A nanobody against an AlpA family phage regulatory protein

The surface that this nanobody covered was mostly helical, a hydrophobic patch with charged and polar side chains around its rim. It belonged to our target, an AlpA family phage regulatory protein from Cupriavidus. Every structure and outcome here was predicted by computer, and none was tested by experiment.

The target sequence: MQSPSTAYFDAHDLAVILKVTPAAVVRRSKRRPHTLPAPAPAPAHLGPRFPLRWRQADVDVWLTERASPHQDE

The starting nanobody, numbered sequentially along its chain: EVQLVESGGGLVQPGGSLRLSCAASGSISDSTRMAWYRQAPGKGRELVAGIVLGRFISYADSVKGRFTISRDNAKNTLYLQMNSLRPEDTAVYYCAFQKYYIRREKFIAYWGQGTLVTVSS

Predicted complex (target, then binder):
Amino acid sequence: MQSPSTAYFDAHDLAVILKVTPAAVVRRSKRRPHTLPAPAPAPAHLGPRFPLRWRQADVDVWLTERASPHQDE
Amino acid sequence: EVQLVESGGGLVQPGGSLRLSCAASGSISDSTRMAWYRQAPGKGRELVAGIVLGRFISYADSVKGRFTISRDNAKNTLYLQMNSLRPEDTAVYYCAFQKYYIRREKFIAYWGQGTLVTVSS
């Protein structure tokens, strides 16, 4: 079941958040996937060439988990 | 470092409105995630509303349509407009600004001391 609309972050958006280049985000997604939210799957008809993107809900969870006052303890 | 001061809390009747403010000092940019959290007595702290990149806005389901998050870039201030308040909105409200540090390879969140909102007849 899909929502009527879904906002997405792209590699450029995450690059601004992480203060790196979009290319570095793409490399991180391959080399250290656990440091980023899981990317949204590409639409089936567009295949693997579709650019990486991340659902807003997953980015929100990822950021909230890293904002806990107790996570460093 | 970032220092945050919340204000605007108080006692209000059900159905009333309040506007919370969070004044920030220090370095803030579009890469900074800004959010309001709340903690009711005996409960954990929960996300109420957040802004990422100045344009990706999210709300907890319990406040959608009633609360509005916004920011004033010139004043370095985050706002939460709370309308149609209910007794279950009673909590200490905290603002949090979250920045990524490349050398630390992690996010650090900065928190205010909180402002109490009480919704009661």
């Amino acid at each position: 079941m899909q929502s009527p609309s879904t906002a997405y972050f792209d590699a450029h958006d995450l690059a601004v958040i992480l203060k790196v280049t979009p290319a570095a985000v793409v490399r991180r997604s391959k080399r250290r996937p656990h440091t980023l939210p899981a990317p949204a799957p590409a639409p089936a008809h567009l295949g693997p060439r579709f650019p990486l993107r991340w659902r807003q809900a997953d980015v929100d969870v990822w950021l909230t988990e890293r904002a806990s006052p107790h996570q460093d303890e | 470092e970032v220092q945050l001061v919340e204000s605007g809390g108080g006692l209000v009747q059900p159905g009333g409105s309040l506007r919370l403010s969070c004044a920030a000092s220090g370095s803030i940019s579009d890469s900074t995630r800004m959010a309001w959290y709340r903690q009711a007595p005996g409960k954990g702290r929960e996300l109420v509303a957040g802004i990422v990149l100045g344009r990706f806005i999210s709300y907890a389901d319990s406040v959608k349509g009633r609360f509005t998050i916004s920011r004033d870039n010139a004043k370095n201030t985050l706002y939460l407009q709370m309308n149609s308040l209910r007794p279950e909105d009673t909590a200490v409200y905290y603002c949090a600004f979250q920045k990524y540090y490349i050398r630390r390879e992690k996010f650090i969140a900065y928190w205010g001391q909180g402002t109490l909102v009480t919704v009661s007849s």

In the starting model, the binder's CDR2 loop lay against target Phe9, Asp13, Val16 and Ile17, while CDR3 reached across Ile17, Leu18, Lys19, Trp62 and Leu63. CDR1 and the framework added contacts around target Val16, Thr64 and Ala67. A script chose the mutations, and each candidate was made from the best design so far and compared with it.

1. The R33Q and L53G variant was predicted to lose much of its affinity for the target. In the binder, Arg33 of CDR1 had rested on target Leu63 and hydrogen-bonded to Thr64, while Leu53 of CDR2 had covered target Phe9, Asp13, Val16 and Ile17. The variant could not be placed reliably on the target. Glutamine has less reach than arginine and glycine has no side chain to bury, so either mutation could have been responsible.

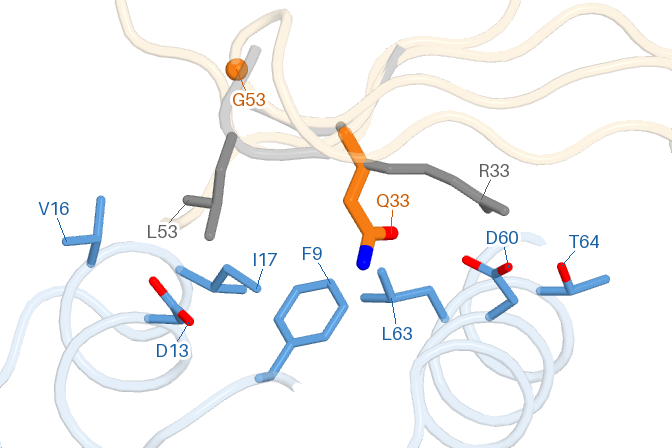
R33Q and L53G laid onto the earlier design's pose, with old side chains in gray, new ones in orange, and target residues including Phe9, Ile17, Leu63 and Thr64 in blue. Here and below, any dashes link polar atoms that lie close in one sampled model; a bond that most other predictions lack is treated as absent in the text.

2. Benchmarked against the starting design, the candidate with F56W and S58I ranked lower for predicted binding. Both sites were in CDR2. Tryptophan kept the phenylalanine's contacts with target Ala7, Phe9 and Gln56 but lost Tyr8 and Asp13. Isoleucine, having no hydroxyl, gave up the serine's hydrogen bond to target Asp60. The whole binder also shifted, so the loss could not be assigned to one site.

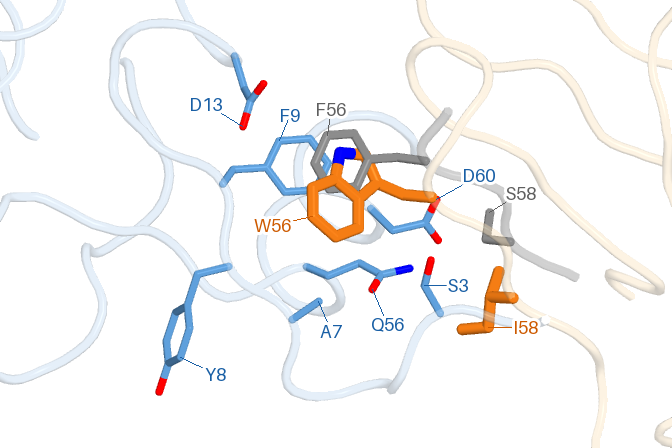
F56W and S58I beside target Ala7, Tyr8, Phe9, Asp13, Gln56 and Asp60.

3. Modelled binding with R55K and F107V worsened sharply. The binder's Arg55, in CDR2, had formed a salt bridge with target Asp13, and its Phe107, in CDR3, had nestled among target Ile17, Leu18, Trp62, Leu63 and Arg66. No dependable complex emerged for the variant. Lysine retains the charge, whereas valine cannot fill the space of a ring, which made F107V the likelier cause, although it was not tested alone.

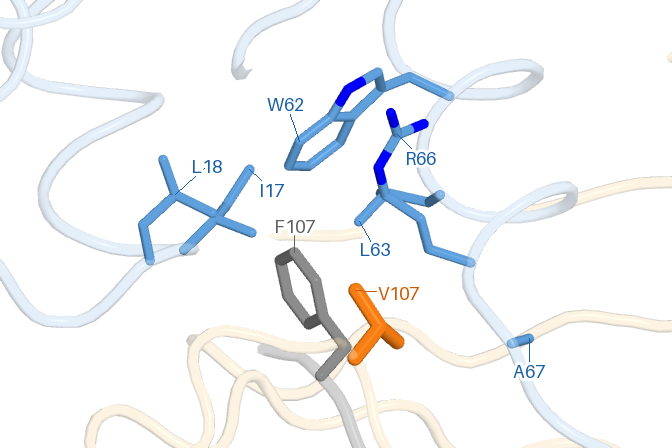
F107V among target Ile17, Leu18, Trp62, Leu63 and Arg66.

4. The E105D variant was expected to keep roughly the affinity of the best design so far. Glu105, in the binder's CDR3, had paired with target Arg32, and the shorter aspartate paired with both Arg28 and Arg32. Either acid apparently suited this basic edge. The added salt bridge brought no clear benefit, perhaps because water competes well for exposed charges, and the mutation was not kept.

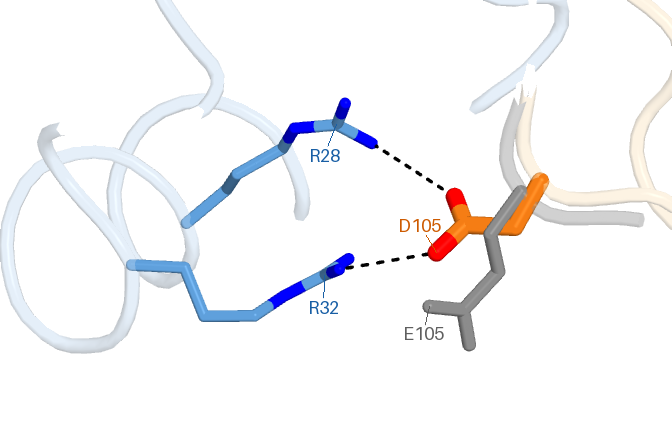
E105D with target Arg28 and Arg32.

5. Set against the starting design, the F56W and K106R candidate ranked lower for computed binding. This time the tryptophan touched target Phe9 and Asp13 but lost Ala7, Tyr8 and Gln56. The binder's Lys106, in CDR3, had only grazed target Asp72, and arginine found no lasting partner. Both candidates carrying Trp56 had now fallen behind, which suggested that the larger ring fitted less well, though each had a second mutation.

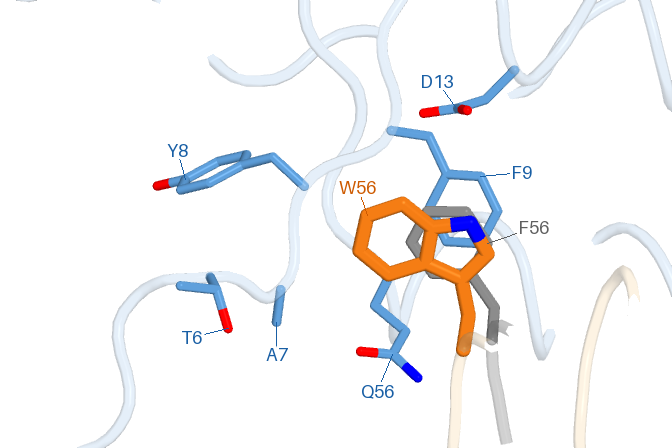
F56W near target Ala7, Tyr8, Phe9, Asp13 and Gln56.

6. Predicted binding with R55D and I57W, both in CDR2, became far worse. The variant had no trustworthy position on the target, so we could reason only from the old contacts. Replacing the binder's Arg55 with aspartate would put an acid opposite its former partner, target Asp13, and probably turn attraction into repulsion. The binder's Ile57 had made a backbone hydrogen bond to target Gln56, which a bulky tryptophan might have disturbed by reshaping the loop.

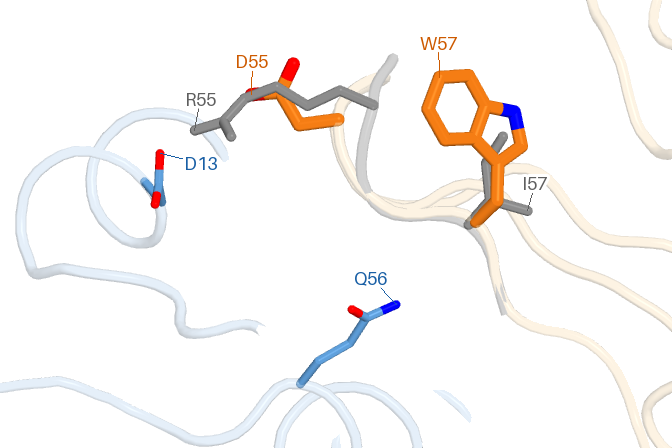
R55D and I57W laid onto the earlier design's pose, beside target Asp13 and Gln56.

7. The L53Y variant was predicted to suffer a large loss of affinity. Here a single CDR2 mutation was enough to leave the binding mode unresolved. Leucine had fitted against target Phe9, Asp13, Val16 and Ile17, and the longer, flatter tyrosine, with its polar tip, presumably could not follow the same contour.

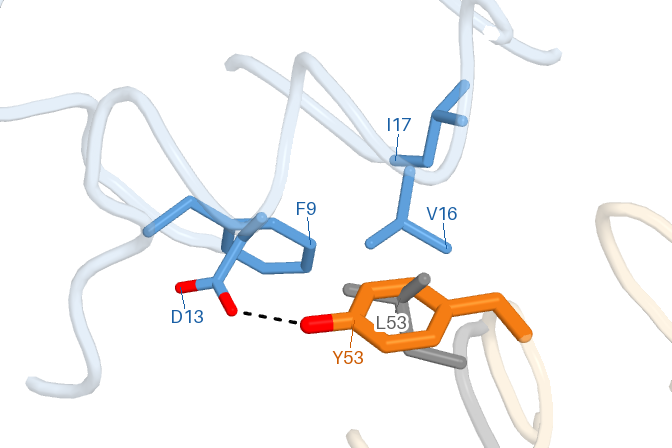
L53Y with target Phe9, Asp13, Val16 and Ile17.

8. Compared with the starting design, the I102V candidate ranked higher for predicted binding. This CDR3 residue leaned on target Lys19 both before and after losing a methyl group. Elsewhere, the binder's Arg33 gained a salt bridge to target Asp60, and its Val52 lost touch with target Leu63. That bridge had also appeared in candidates 2 and 5, so the contacts did not really explain the gain. This became the best design so far, and I102V was carried forward.

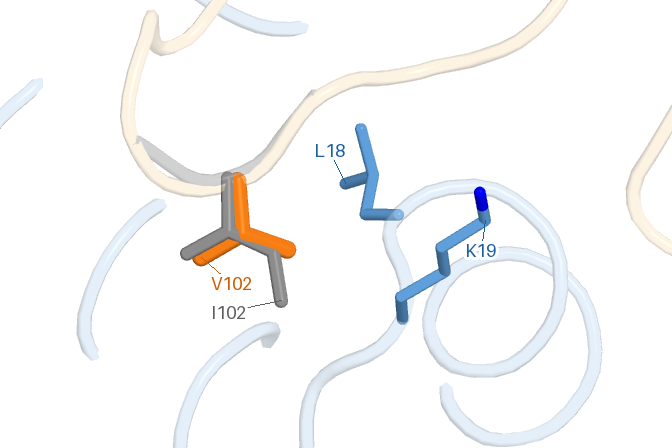
I102V next to target Leu18 and Lys19.

9. Computed binding with L53Y, now on top of I102V, worsened greatly. This time there was a complex to inspect. The tyrosine touched only target Val16, having lost the leucine's contacts with Phe9, Asp13 and Ile17. Farther away, the binder's Gln98 lost its hydrogen bond to the backbone of target Arg66. The same result on two backgrounds supported the idea that the ring was the wrong shape for this site.

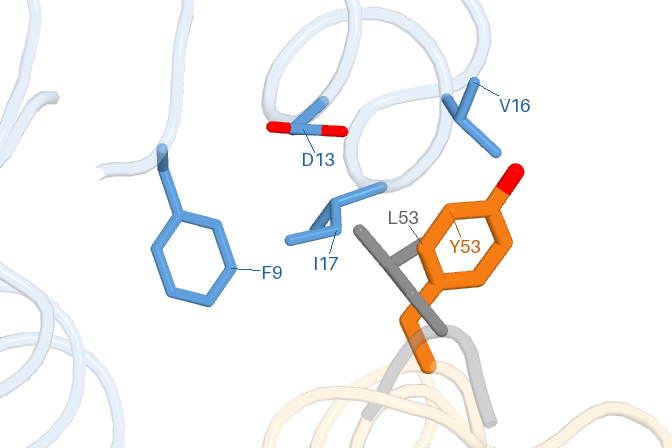
L53Y shown against target Phe9, Asp13, Val16 and Ile17.

10. The F107Y variant was expected to bind far more weakly than the best design so far. All it added was a hydroxyl on the CDR3 ring that had sat among target Ile17, Leu18, Trp62, Leu63 and Arg66, yet no convincing complex remained. That largely hydrophobic pocket probably had no room for the hydroxyl, or no partner to make up for the water it would shed.

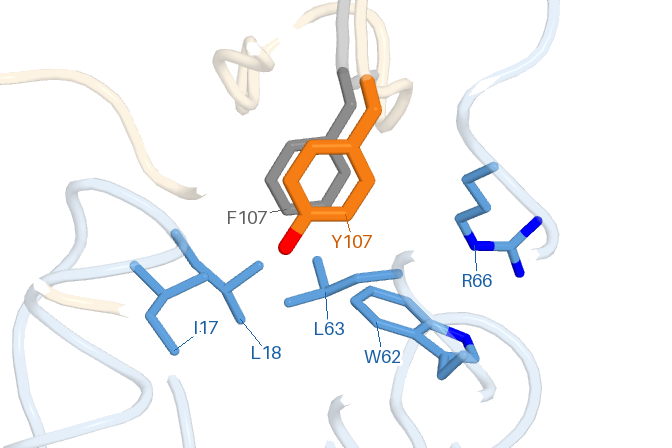
F107Y with target Ile17, Leu18, Trp62, Leu63 and Arg66.

11. Against the best design so far, the candidate with S31R and Y100I ranked far lower for modelled binding. The binder's Ser31, in CDR1, had touched target Val16. Its Tyr100, in CDR3, had lain on target Leu18, with a backbone hydrogen bond to Lys19 and a further hydrogen bond to Arg28. The variant's placement was too uncertain to interpret. Crowding by arginine, loss of the tyrosine ring, or both could have been to blame.

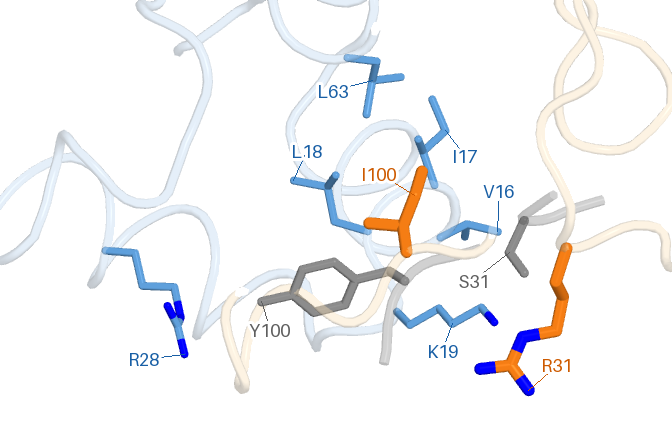
S31R and Y100I near target Val16, Leu18, Lys19 and Arg28.

12. Predicted binding with F56I and Y100I fell steeply. These mutations removed the CDR2 ring that had spread over target Ala7, Tyr8, Phe9, Asp13 and Gln56, along with the CDR3 ring over target Leu18, and no reliable arrangement was found. A compact, branched isoleucine may have been a poor substitute for a broad aromatic face, but the pairing hid how much each site contributed.

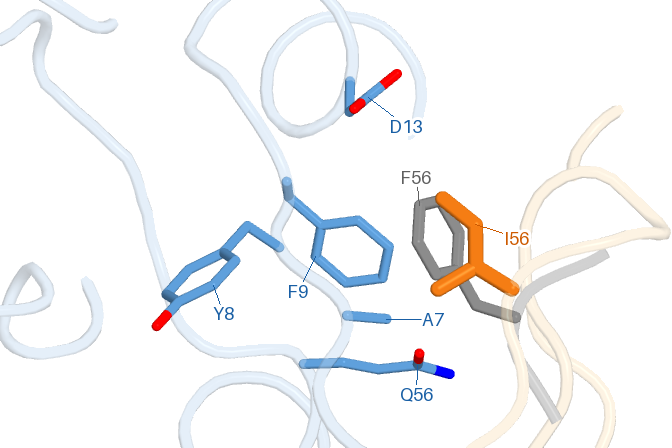
F56I beside target Ala7, Tyr8, Phe9, Asp13 and Gln56.

13. The Y100F variant was predicted to lose affinity for the target. Phenylalanine preserved the contact with target Leu18 and the backbone hydrogen bond to Lys19, and it also pressed against Lys19, but it could not hydrogen-bond to Arg28. In CDR2, the binder's Leu53 and Phe56 slipped away from target Phe9 and Tyr8, respectively. The hydroxyl therefore seemed useful, either through its own bond or through the way it seated the binder.

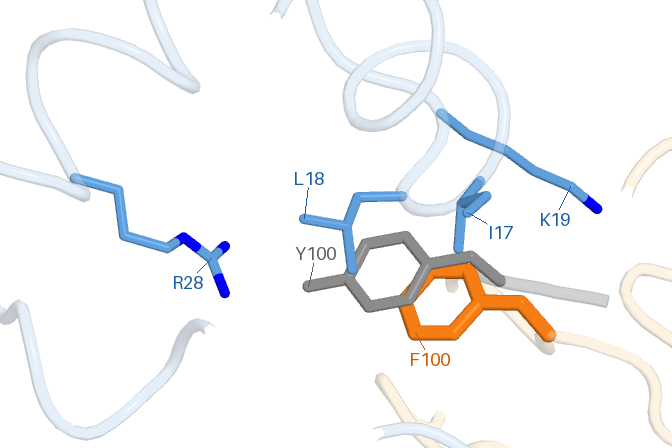
Y100F with target Ile17, Leu18, Lys19 and Arg28.

14. Benchmarked against the best design so far, the I28T and T32V candidate ranked higher for predicted binding. Neither CDR1 position had made a consistent contact, and Thr28 still made none. Val32, however, with a methyl in place of threonine's hydroxyl, settled onto target Ile17 and Leu63. The binder's Asp30 also gained a salt bridge to target Lys19, its Arg33 traded the salt bridge with target Asp60 for a hydrogen bond to that residue's backbone, and its Ser31 and Val52 left target Val16 and Ile17, respectively. The valine's hydrophobic contact was a plausible cause, but no candidate separated the two mutations. Both joined I102V in the new best design so far.

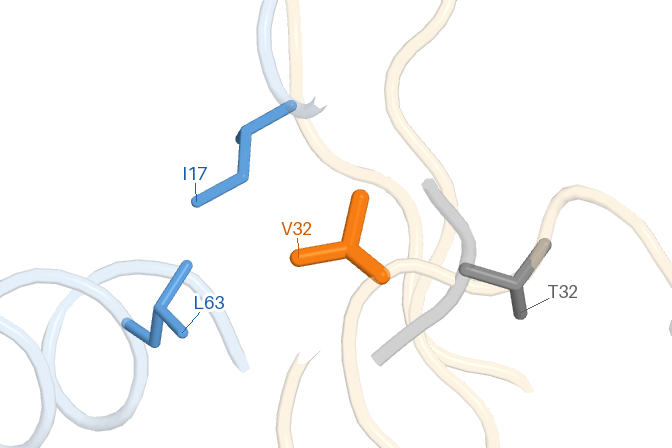
T32V beside target Ile17 and Leu63.

15. Modelled binding with L53S and S58L worsened severely. By this point the binder's Leu53 rested on target Asp13 and Ile17, and its Ser58 still hydrogen-bonded to target Asp60. The variant could not be positioned with any certainty. Both CDR2 exchanges looked mismatched, since serine offered little to a hydrophobic surface and leucine had no side-chain donor for an acid.

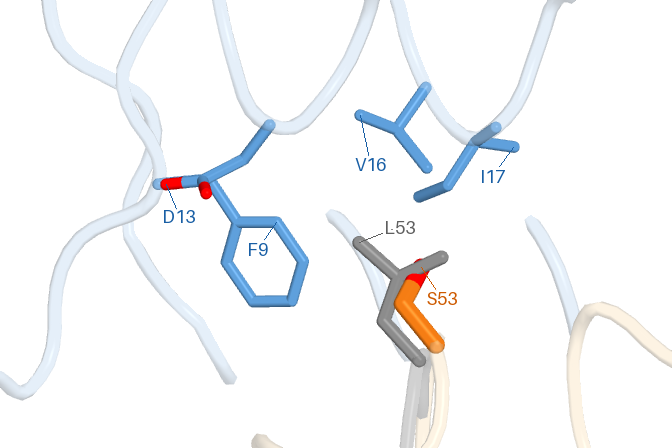
L53S near target Phe9, Asp13, Val16 and Ile17.

16. The D30E and V52L variant was computed to lose a great deal of affinity. Locally, little seemed amiss: the glutamate in CDR1 kept the salt bridge to target Lys19, and the leucine in CDR2 added target Ile17 to the valine's contacts with Phe9 and Leu63. The framework even gained contacts with target Asp60 and Thr64. But the binder's Val32 came off target Leu63, and its Leu53 and Arg55 both lost target Asp13. The larger leucine may have pushed its neighbours away, although a contribution from D30E could not be excluded.

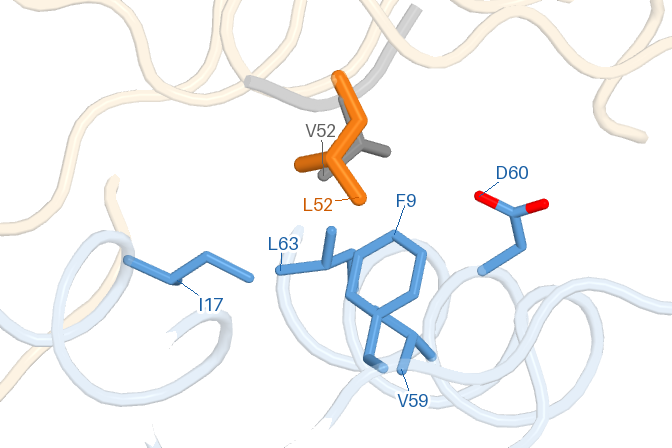
V52L among target Phe9, Ile17, Val59, Asp60 and Leu63.

17. Next to the best design so far, the Y100L candidate ranked lower for predicted binding. Leucine lay against target Leu18 and Lys19, but the backbone hydrogen bond to Lys19 disappeared, as did the salt bridge to it from the binder's Asp30. In the parent design, Tyr100 had already ceased to bond to target Arg28, so that bond could not explain the difference. The ring itself may have helped to hold CDR3 in place.

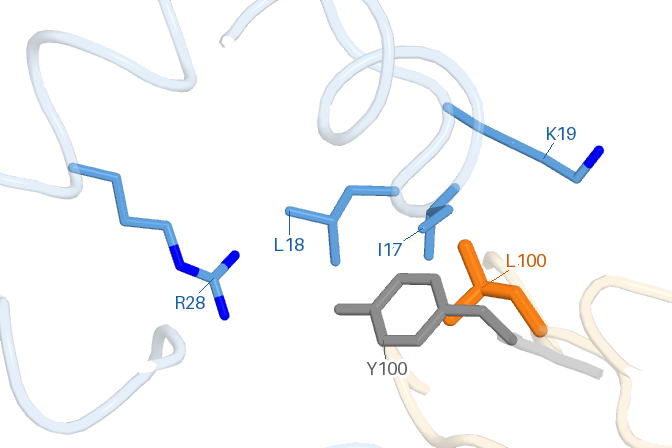
Y100L beside target Ile17, Leu18, Lys19 and Arg28.

The best design overall was candidate 14, carrying I28T, T32V and I102V. It ranked far above the starting nanobody for predicted binding, and its interface was modelled with confidence.

Its sequence: EVQLVESGGGLVQPGGSLRLSCAASGSTSDSVRMAWYRQAPGKGRELVAGIVLGRFISYADSVKGRFTISRDNAKNTLYLQMNSLRPEDTAVYYCAFQKYYVRREKFIAYWGQGTLVTVSS

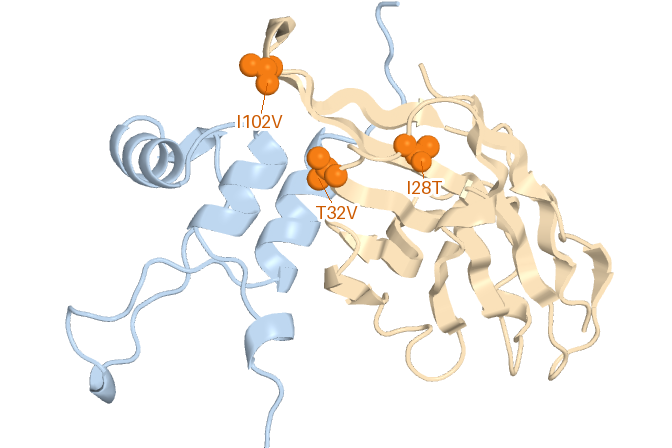
The whole final complex, with the target in pale blue, the binder in pale orange, and the side chains changed by I28T, T32V and I102V as orange spheres.

So what did this target want from a binder? Over the hydrophobic patch, the predictions favored closely fitting nonpolar side chains. The clearest cases were the binder's Phe107, against target Ile17, Leu18, Trp62 and Leu63, and its Leu53, against target Asp13 and Ile17. Around these, the favored binder had Val52 and Phe56 on target Phe9, Tyr100 on target Leu18, Val102 on target Lys19, and Val32, introduced together with Thr28, on target Ile17 and Leu63.

At the rim, the favored design kept complementary polar groups: the binder's Arg55 faced target Asp13, its Asp30 faced target Lys19, its Ser58 reached target Asp60, and its Arg33 reached target Thr64. Either acid served at binder position 105.

The predictions argued directly against tyrosine at binder positions 53 and 107, and against phenylalanine or leucine at 100. With less certainty, because the mutations came in pairs, they also disfavored shrinking 53 or 107, enlarging 52 or 56, making 58 hydrophobic, and reversing the charge at 55. Overall, they favored modest changes that preserved the fit of the hydrophobic core over added bulk.